Mutating a nanobody against a bacterial DUF4214 protein

The target, a bacterial DUF4214 domain-containing protein or one domain of it: MKSALDEQIREFSPVDGSFLPLEGYFEEAFSSADPSEYYDAIFNLFERFPDDDGAGVFWSALHGMEAVGGYEEKLLAYFQRYPSEMTRTMLRRIRNSGVKQIGTTTIEGLL

The starting nanobody, numbered sequentially along its chain: EVQLVESGGGLVQAGGSLRLSCVASGIGYDIYVMAWYRQPPGNERDWVATILGTKLRYADSVKGRFTVSRDNAKNTLYLQMNSLEPEDTATYYCWDIRRLIWGQGTLVTVSS

Predicted complex (target, then binder):
């Protein structure tokens, strides 16, 4: 079941170069009963702006997903499909925490 | 306006213990969904632990040594750190997941 918030994240385009509206969307997503329902929308956003960190705004989503958990298999799938700076950064952070594999895939081989 | 203030950091010998506090301020504010992060010198912030209502999650590197708890009457989140190692040296931050707000941080230095 897709919510209006899910679509707002998926359809987001900056106006006058501003990514600031995403802060409100992320705040709402991570206040929800199950923030993981928005992970696909967030990873889709990262793919649409593959060389960008949203003027730092995308880091709020990165930290939220890290704290909530349950993102690693989706991260791997999105990275392998279409690498982006944010998904690469997330993989590096997992590796730097001492984790060597996601499922059966070795992280070092991807980076 | 909501503010998070960490305290309790300091210098401790390896094997020692510290308890960090994160006091949240603001009318109607709750500390239901919160996390602890740490930033080792010269590195990015790393996730340490999360409290999601009654559920707790810990990074593998701190499991069994660190414990998160909260005191709703004082609007305070705690991080009890035992069996500290030099690798635990970092500035520790509390993070309000819902509001996307960071505290100012409190420095923990673990000497060998």
């Amino acid at each position: 079941m897709k919510s209006a918030l899910d679509e707002q994240i998926r359809e987001f385009s900056p106006v006058d170069g501003s990514f600031l509206p995403l802060e409100g969307y992320f705040e709402e997503a991570f206040s929800s009963a199950d923030p993981s329902e928005y992970y696909d929308a967030i990873f889709n956003l990262f793919e649409r702006f593959p060389d960008d960190d949203g003027a730092g705004v995308f880091w709020s989503a990165l930290h939220g997903m890290e704290a909530v958990g349950g993102y690693e298999e989706k991260l791997l799938a999105y990275f392998q499909r279409y690498p982006s700076e944010m998904t690469r950064t997330m993989l590096r952070r997992i590796r730097n925490s001492g984790v060597k594999q996601i499922g059966t895939t070795t992280i070092e081989g991807l980076l | 306006e909501v503010q998070l203030v960490e305290s309790g950091g300091g210098l401790v010998q390896a094997g020692g213990s510290l308890r960090l506090s994160c006091v949240a301020s603001g009318i109607g504010y709750d500390i239901y969904v919160m996390a602890w992060y740490r930033q080792p010198p010269g590195n990015e912030r790393d996730w340490v632990a999360t409290i999601l209502g009654t559920k707790l999650r810990y990074a593998d590197s701190v499991k069994g040594r660190f414990t998160v708890s909260r005191d709703n009457a004082k609007n305070t989140l705690y991080l009890q750190m035992n069996s500290l190692e030099p690798e635990d040296t970092a500035t520790y931050y509390c993070w309000d997941i819902r509001r996307l707000i960071w505290g100012q941080g409190t420095l923990v230095t673990v000497s060998s």

The site lay mostly on target helices. The nanobody's CDR3 loop met target F26, E27, F30 and S31, while CDR2, CDR3 and the framework shared a stretch from target H63 to V68. Framework E44 and R45 held target R93. All structures and binding effects here were computed, and however plausible they seem, none was measured. Each step mutated the working design, the best nanobody up to that point, and was compared with it.

Step 1. D30S changed a CDR1 aspartate that had no lasting contact with the target. It was predicted to weaken binding greatly, and the variant could not be placed reliably on the target. The contacts did not explain this, and the starting nanobody remained the working design.

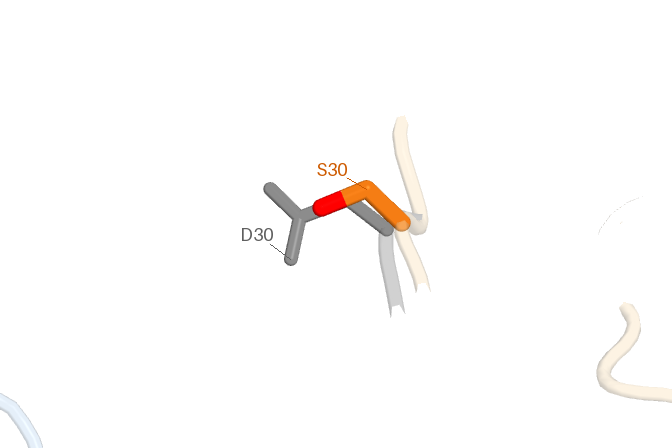
D30S laid onto the earlier pose, with the old side chain gray and the new one orange; target residues, blue in these close-ups, are too distant to appear here. Only one of the repeated predictions is pictured each time, with dashes for its possible hydrogen bonds; the discussion ignores those that don't recur across predictions.

Step 2. R57L+W95T+R98L altered three contact residues. CDR2's R57 had hydrogen-bonded to the backbone of target A67 and V68, while in CDR3, W95 lay against target H63 and R98 against S31. The trio was predicted to weaken binding severely and was dropped. No dependable pose emerged. A leucine side chain cannot donate hydrogen bonds and threonine covers far less surface than tryptophan, so either loss may have mattered.

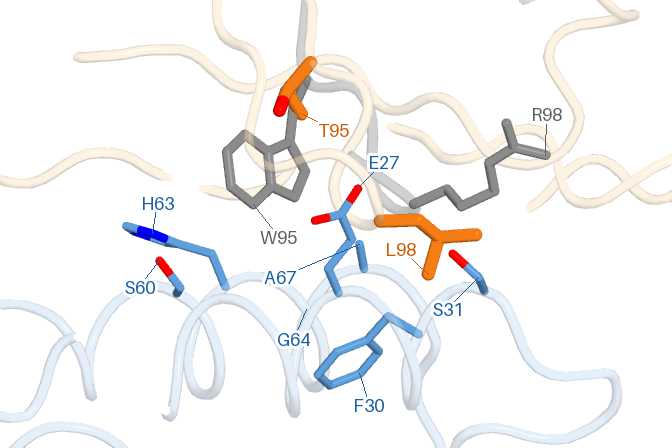
R98L and W95T laid onto the earlier pose, near target F30, S31 and H63.

Step 3. L52V+R99M+L100P replaced L52 in CDR2 and R99 in CDR3, which only grazed target V68 and E27 respectively, and L100, which rested on target F26 and E27. Predicted binding weakened sharply, leaving the working design unchanged. The complex was uncertain. Proline was a plausible culprit, since it restricts the backbone and lacks leucine's reach, but it was not tested alone.

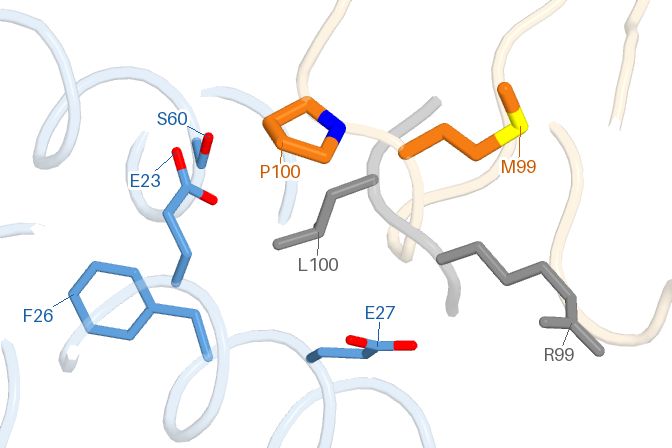
L100P and R99M laid onto the earlier pose, beside target E23, F26, E27 and S60.

Step 4. A35D+T50N changed two neighbors of target A67. CDR1's A35 brushed it, and CDR2's T50 both pressed against it and hydrogen-bonded to its backbone. The pair was predicted to weaken binding by a wide margin and was discarded. With no trustworthy pose, one could only infer that a charge and an amide suited the alanine's nonpolar surface poorly.

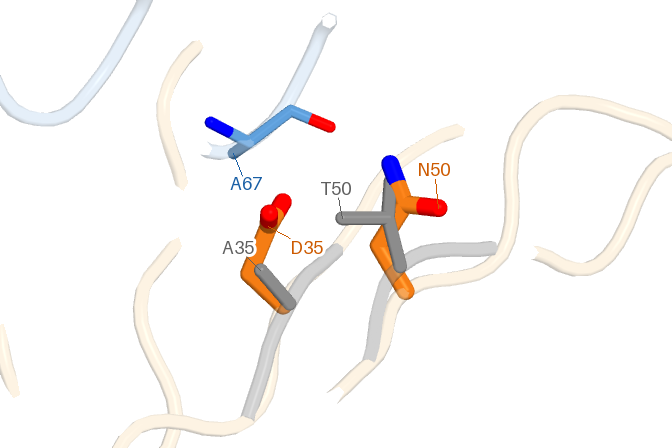
T50N and A35D laid onto the earlier pose, next to target A67.

Step 5. I97V+L100R acted on CDR3, where I97 touched target F30 and A67 and L100 touched F26 and E27. The prediction was much weaker binding, so neither mutation was kept. The variant found no convincing position. Arginine might seem a good partner for target E27, but it also brought charge to a phenylalanine surface, while valine shortened a hydrophobic contact.

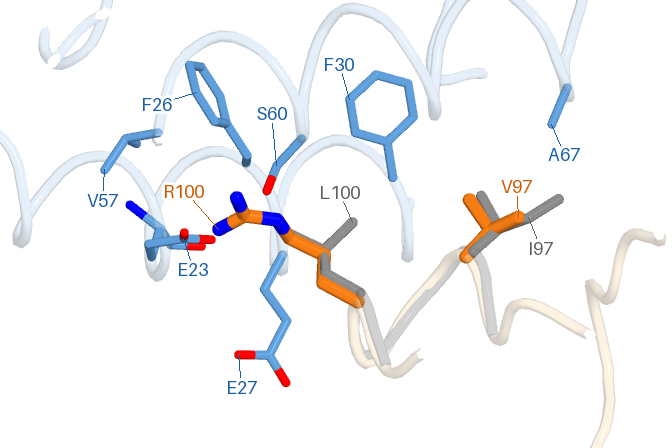
L100R and I97V laid onto the earlier pose, among target F26, E27, F30 and A67.

Step 6. A35L+R57Y replaced the alanine at the edge of target A67 and the arginine bonded to the backbone of target A67 and V68. This was predicted to weaken binding strongly and was set aside. The pose was unresolved. Leucine may have crowded the space, and tyrosine's single hydroxyl would struggle to replace arginine's several hydrogen-bond donors.

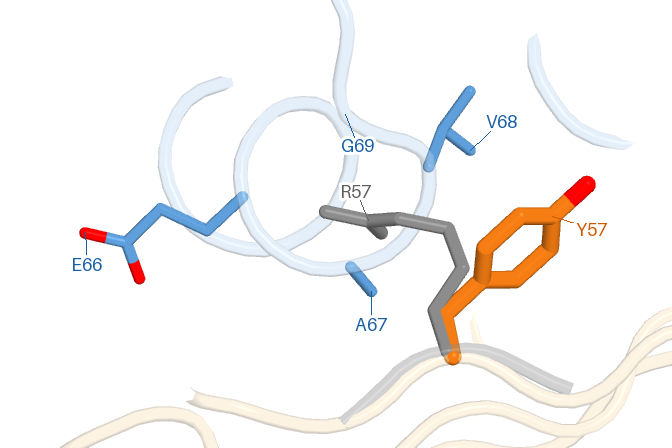
R57Y laid onto the earlier pose, by target E66, A67, V68 and G69.

Step 7. A35Y+W95T enlarged the residue that skimmed target A67 and shrank the one covering target H63. Binding was predicted to weaken drastically, and the working design stood. No reliable complex was obtained, suggesting that a ring added at 35 could not stand in for the one removed at 95.

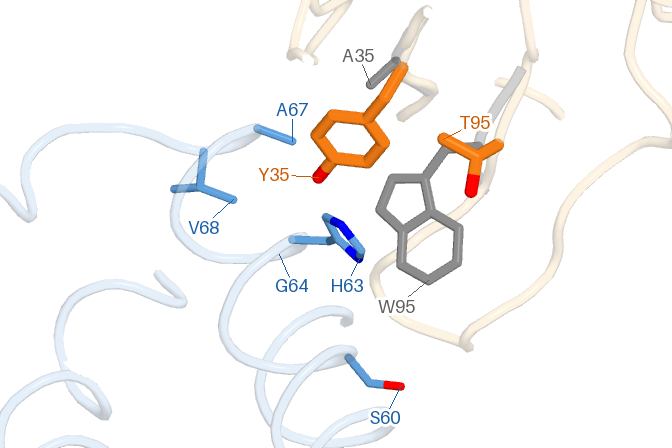
A35Y and W95T laid onto the earlier pose, facing target H63, G64 and A67.

Step 8. Y29F+L100W removed a hydroxyl from a CDR1 residue without steady target contact and enlarged the leucine lying on target F26 and E27. The pair was predicted to strengthen binding and became the working design. W100 kept both contacts, reached target F30 and S60, and hydrogen-bonded to E23, as suits a broad ring with an NH donor. In the framework, E44 gained contact with target W59, W47 with E66, and D46 formed a salt bridge with R93. F29 stayed off the interface, but the gain could not be assigned to either mutation alone.

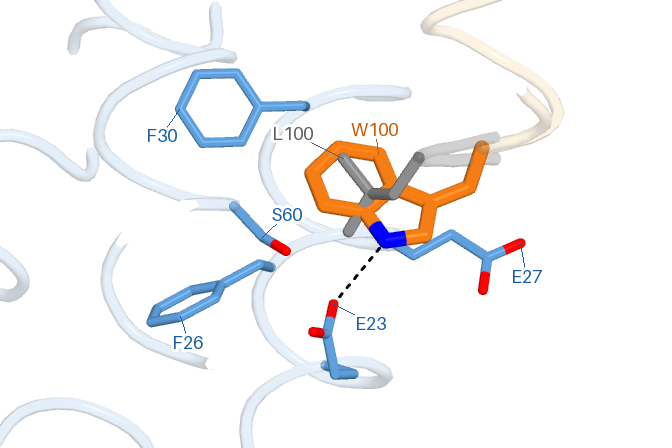
L100W with target E23, F26, E27, F30 and S60.

Step 9. I97Y+R99N exchanged the isoleucine, now touching only target F30, and the arginine on the fringe of target E27. A large weakening of binding was predicted, and both were rejected. The placement was doubtful. Tyrosine may have been too bulky beside F30, or the loss of positive charge near E27 may have counted.

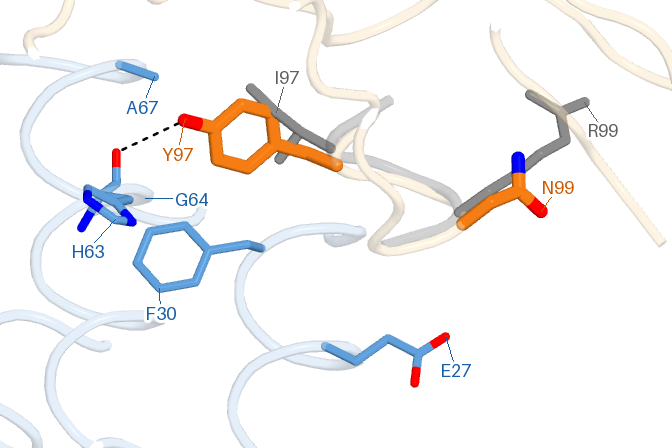
I97Y and R99N near target E27, F30, H63 and A67.

Step 10. W100R replaced only the tryptophan that bonded to target E23 and lay across F26, E27, F30 and S60. It was predicted to weaken binding greatly, so W100 stayed. No credible pose remained. This single mutation suggested that, despite the two nearby glutamates, the patch needed hydrophobic cover for its phenylalanines more than an opposite charge.

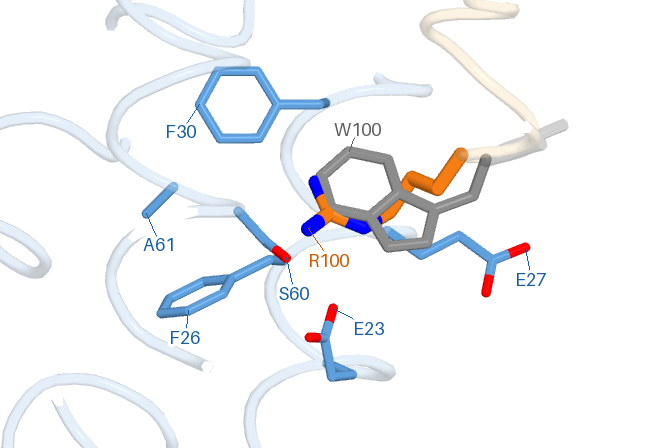
W100R laid onto the earlier pose, amid target E23, F26, E27 and F30.

Step 11. I97T+R99Y substituted the CDR3 residues that leaned on target F30 and grazed E27. Predicted binding came out far weaker, and the pair was abandoned. The binding geometry was uncertain. Threonine keeps isoleucine's branching but is smaller and polar, probably a poor match for F30, although R99Y could have contributed.

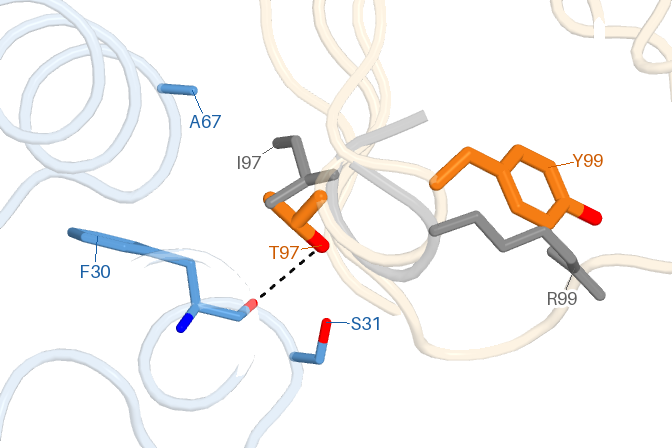
I97T and R99Y beside target F30, S31 and A67.

Step 12. R98N shortened a CDR3 residue that by now made only glancing contact with target S31. The mutation was predicted to strengthen binding and joined the working design. N98 hydrogen-bonded to S31 through its own backbone. Because that bond needs no particular side chain, the benefit probably lay in how the loop settled.

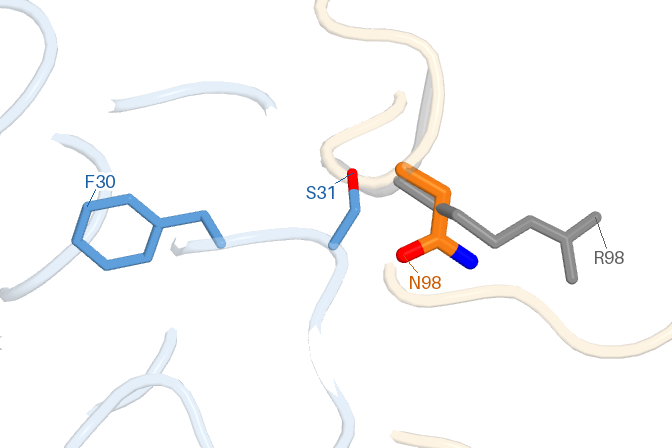
R98N next to target F30 and S31.

Step 13. R57K+W100K put lysine at two sites. R57 had bonded to the backbone of target E66 and A67 and touched V68, and W100 had spanned the patch around target F26 and F30. The combination was predicted to weaken binding markedly and was not adopted. It gave no dependable pose. Lysine keeps arginine's charge but not its flat array of donors, and at 100 it echoed the charged substitution of step 10.

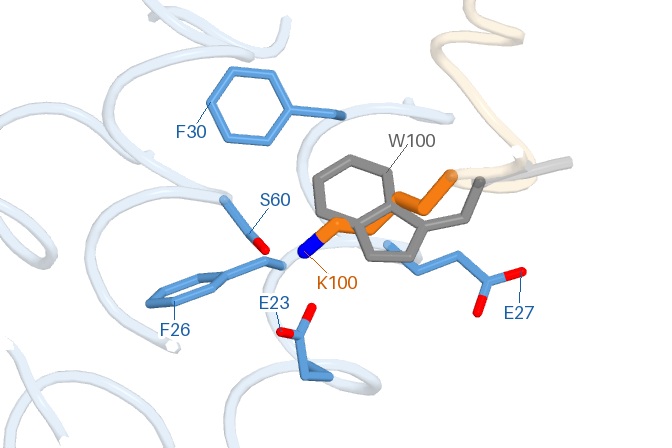
W100K laid onto the earlier pose, against target E23, F26, E27, F30 and S60.

Step 14. V33N+N98R+W100L changed a CDR1 valine with no steady target contact, the asparagine bonded to target S31, and the tryptophan over target F26 and F30. Together they were predicted to strengthen binding, and all three were carried forward. R98 kept the backbone bond and also lay against S31. L100 touched target F26, E27 and F30 but gave up E23 and S60. Y37 gained a hydrogen bond to target E66 and I97 regained A67, while the E44 contact with target W59 and the D46 salt bridge disappeared. N33 made no steady contact, yet with 98 and 100 restored, only Y29F and V33N distinguished this design from the start, hinting at an indirect CDR1 effect.

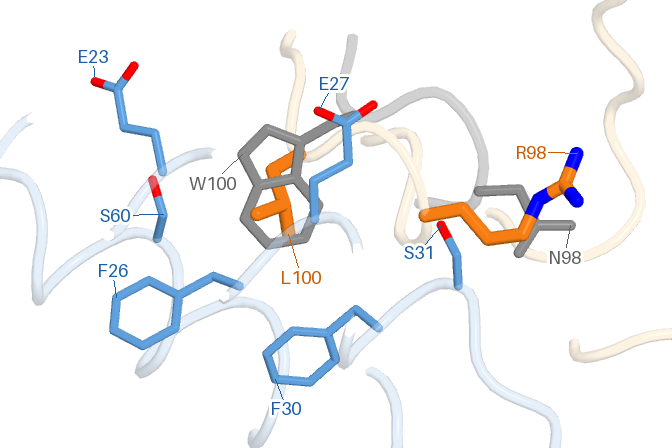
W100L and N98R with target F26, E27, F30 and S31.

Step 15. I97V+R98S+L100V trimmed three CDR3 side chains, which had touched target F30 and A67, S31, and F26, E27 and F30 respectively. They were predicted to weaken binding substantially and were dropped. V97 kept F30 but lost A67, S98 touched S31 without the hydrogen bond, and V100 reached only S60. R57 picked up contact with target V68, but the shorter side chains apparently left too much hydrophobic surface uncovered.

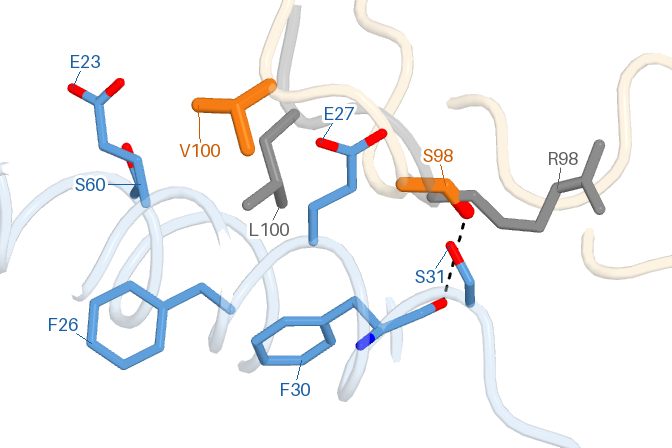
L100V and R98S near target F26, E27, F30, S31 and S60.

Step 16. T50Y+R57W+R98Q replaced three hydrogen-bonding residues: T50 had bonded to the backbone of target A67, R57 to that of E66 and A67, and R98 to S31. A steep weakening of binding was predicted, so the working design was retained. The variant had no well-defined placement. Two large rings in CDR2 may have obstructed the close approach that those backbone bonds required.

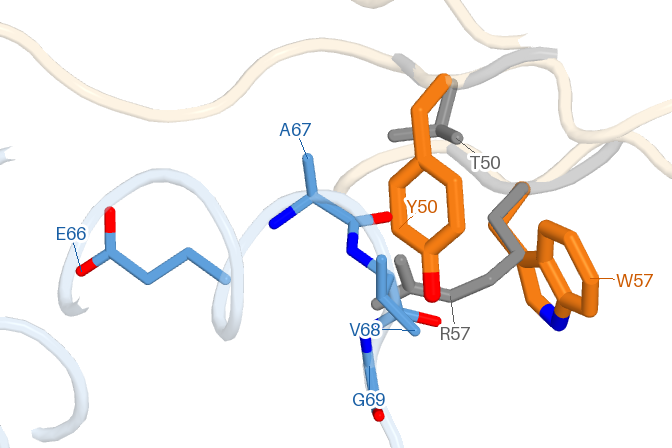
R57W and T50Y laid onto the earlier pose, by target E66, A67, V68 and G69.

Step 17. I97D+R98G removed the isoleucine bridging target F30 and A67 and the arginine resting on S31. These were predicted to weaken binding heavily and were discarded. No reliable pose was found. Burying aspartate against nonpolar residues would be costly, and glycine may have loosened the loop.

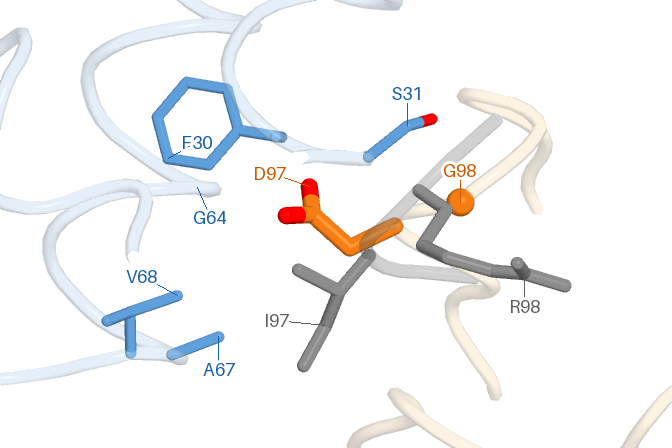
I97D and R98G laid onto the earlier pose, near target F30, S31 and A67.

Step 18. D30S+Y32D changed two CDR1 residues, neither in steady contact with the target. The pair was predicted to strengthen binding and became the working design. Neither S30 nor D32 formed a lasting contact, so the interface offered no explanation. D30S alone had been strongly unfavorable in step 1, so its effect may have depended on its neighbors, perhaps on D32 restoring the loop's negative charge.

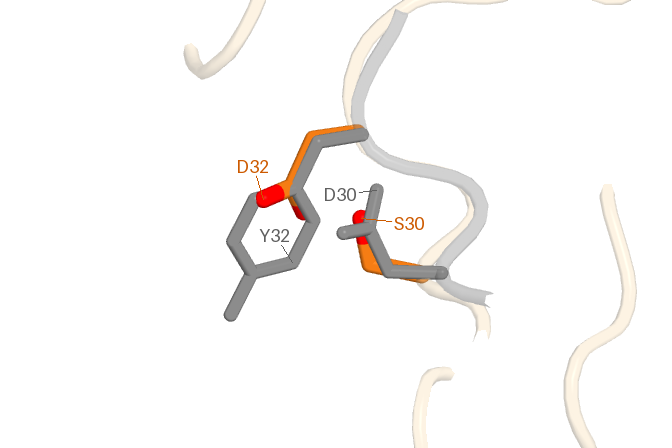
D30S and Y32D, with no target residue near enough to be drawn.

This last design was the best overall, with a confidently modelled interface and much stronger predicted binding than the start. It carried Y29F+D30S+Y32D+V33N, all in CDR1: EVQLVESGGGLVQAGGSLRLSCVASGIGFSIDNMAWYRQPPGNERDWVATILGTKLRYADSVKGRFTVSRDNAKNTLYLQMNSLEPEDTATYYCWDIRRLIWGQGTLVTVSS

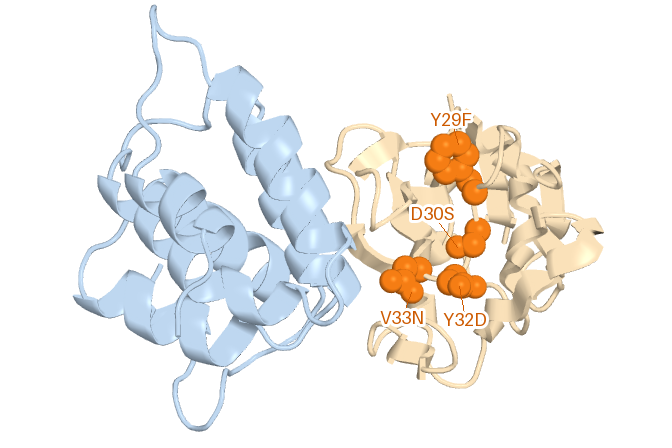
The final complex, with the target pale blue, the nanobody pale orange and the side chains that differ from the start as orange spheres.

The predictions favored hydrophobic cover for target F26, F30 and A67, with isoleucine at nanobody position 97 and leucine or tryptophan at 100. At 98, arginine and asparagine both allowed a backbone bond to target S31. T50 and R57 supplied hydrogen bonds to the target backbone from E66 to V68. Nanobody Y37, W95 and W102 surrounded target H63, and W47 lay on E66 and A67. E44 formed salt bridges with target R92 and R93, and R45 bonded to R93 through its backbone. Apart from W95, these aromatic and charged framework partners were never mutated.

The predictions disfavored arginine at 100 most directly. Other warnings came from combined mutations: lysine, proline or valine at 100, smaller, polar or aromatic residues at 97, larger or charged ones at 35, and replacements of T50, R57, W95 or R99. What they favored overall was keeping the original contact residues while varying CDR1 positions off the interface, where the outcome depended on the combination.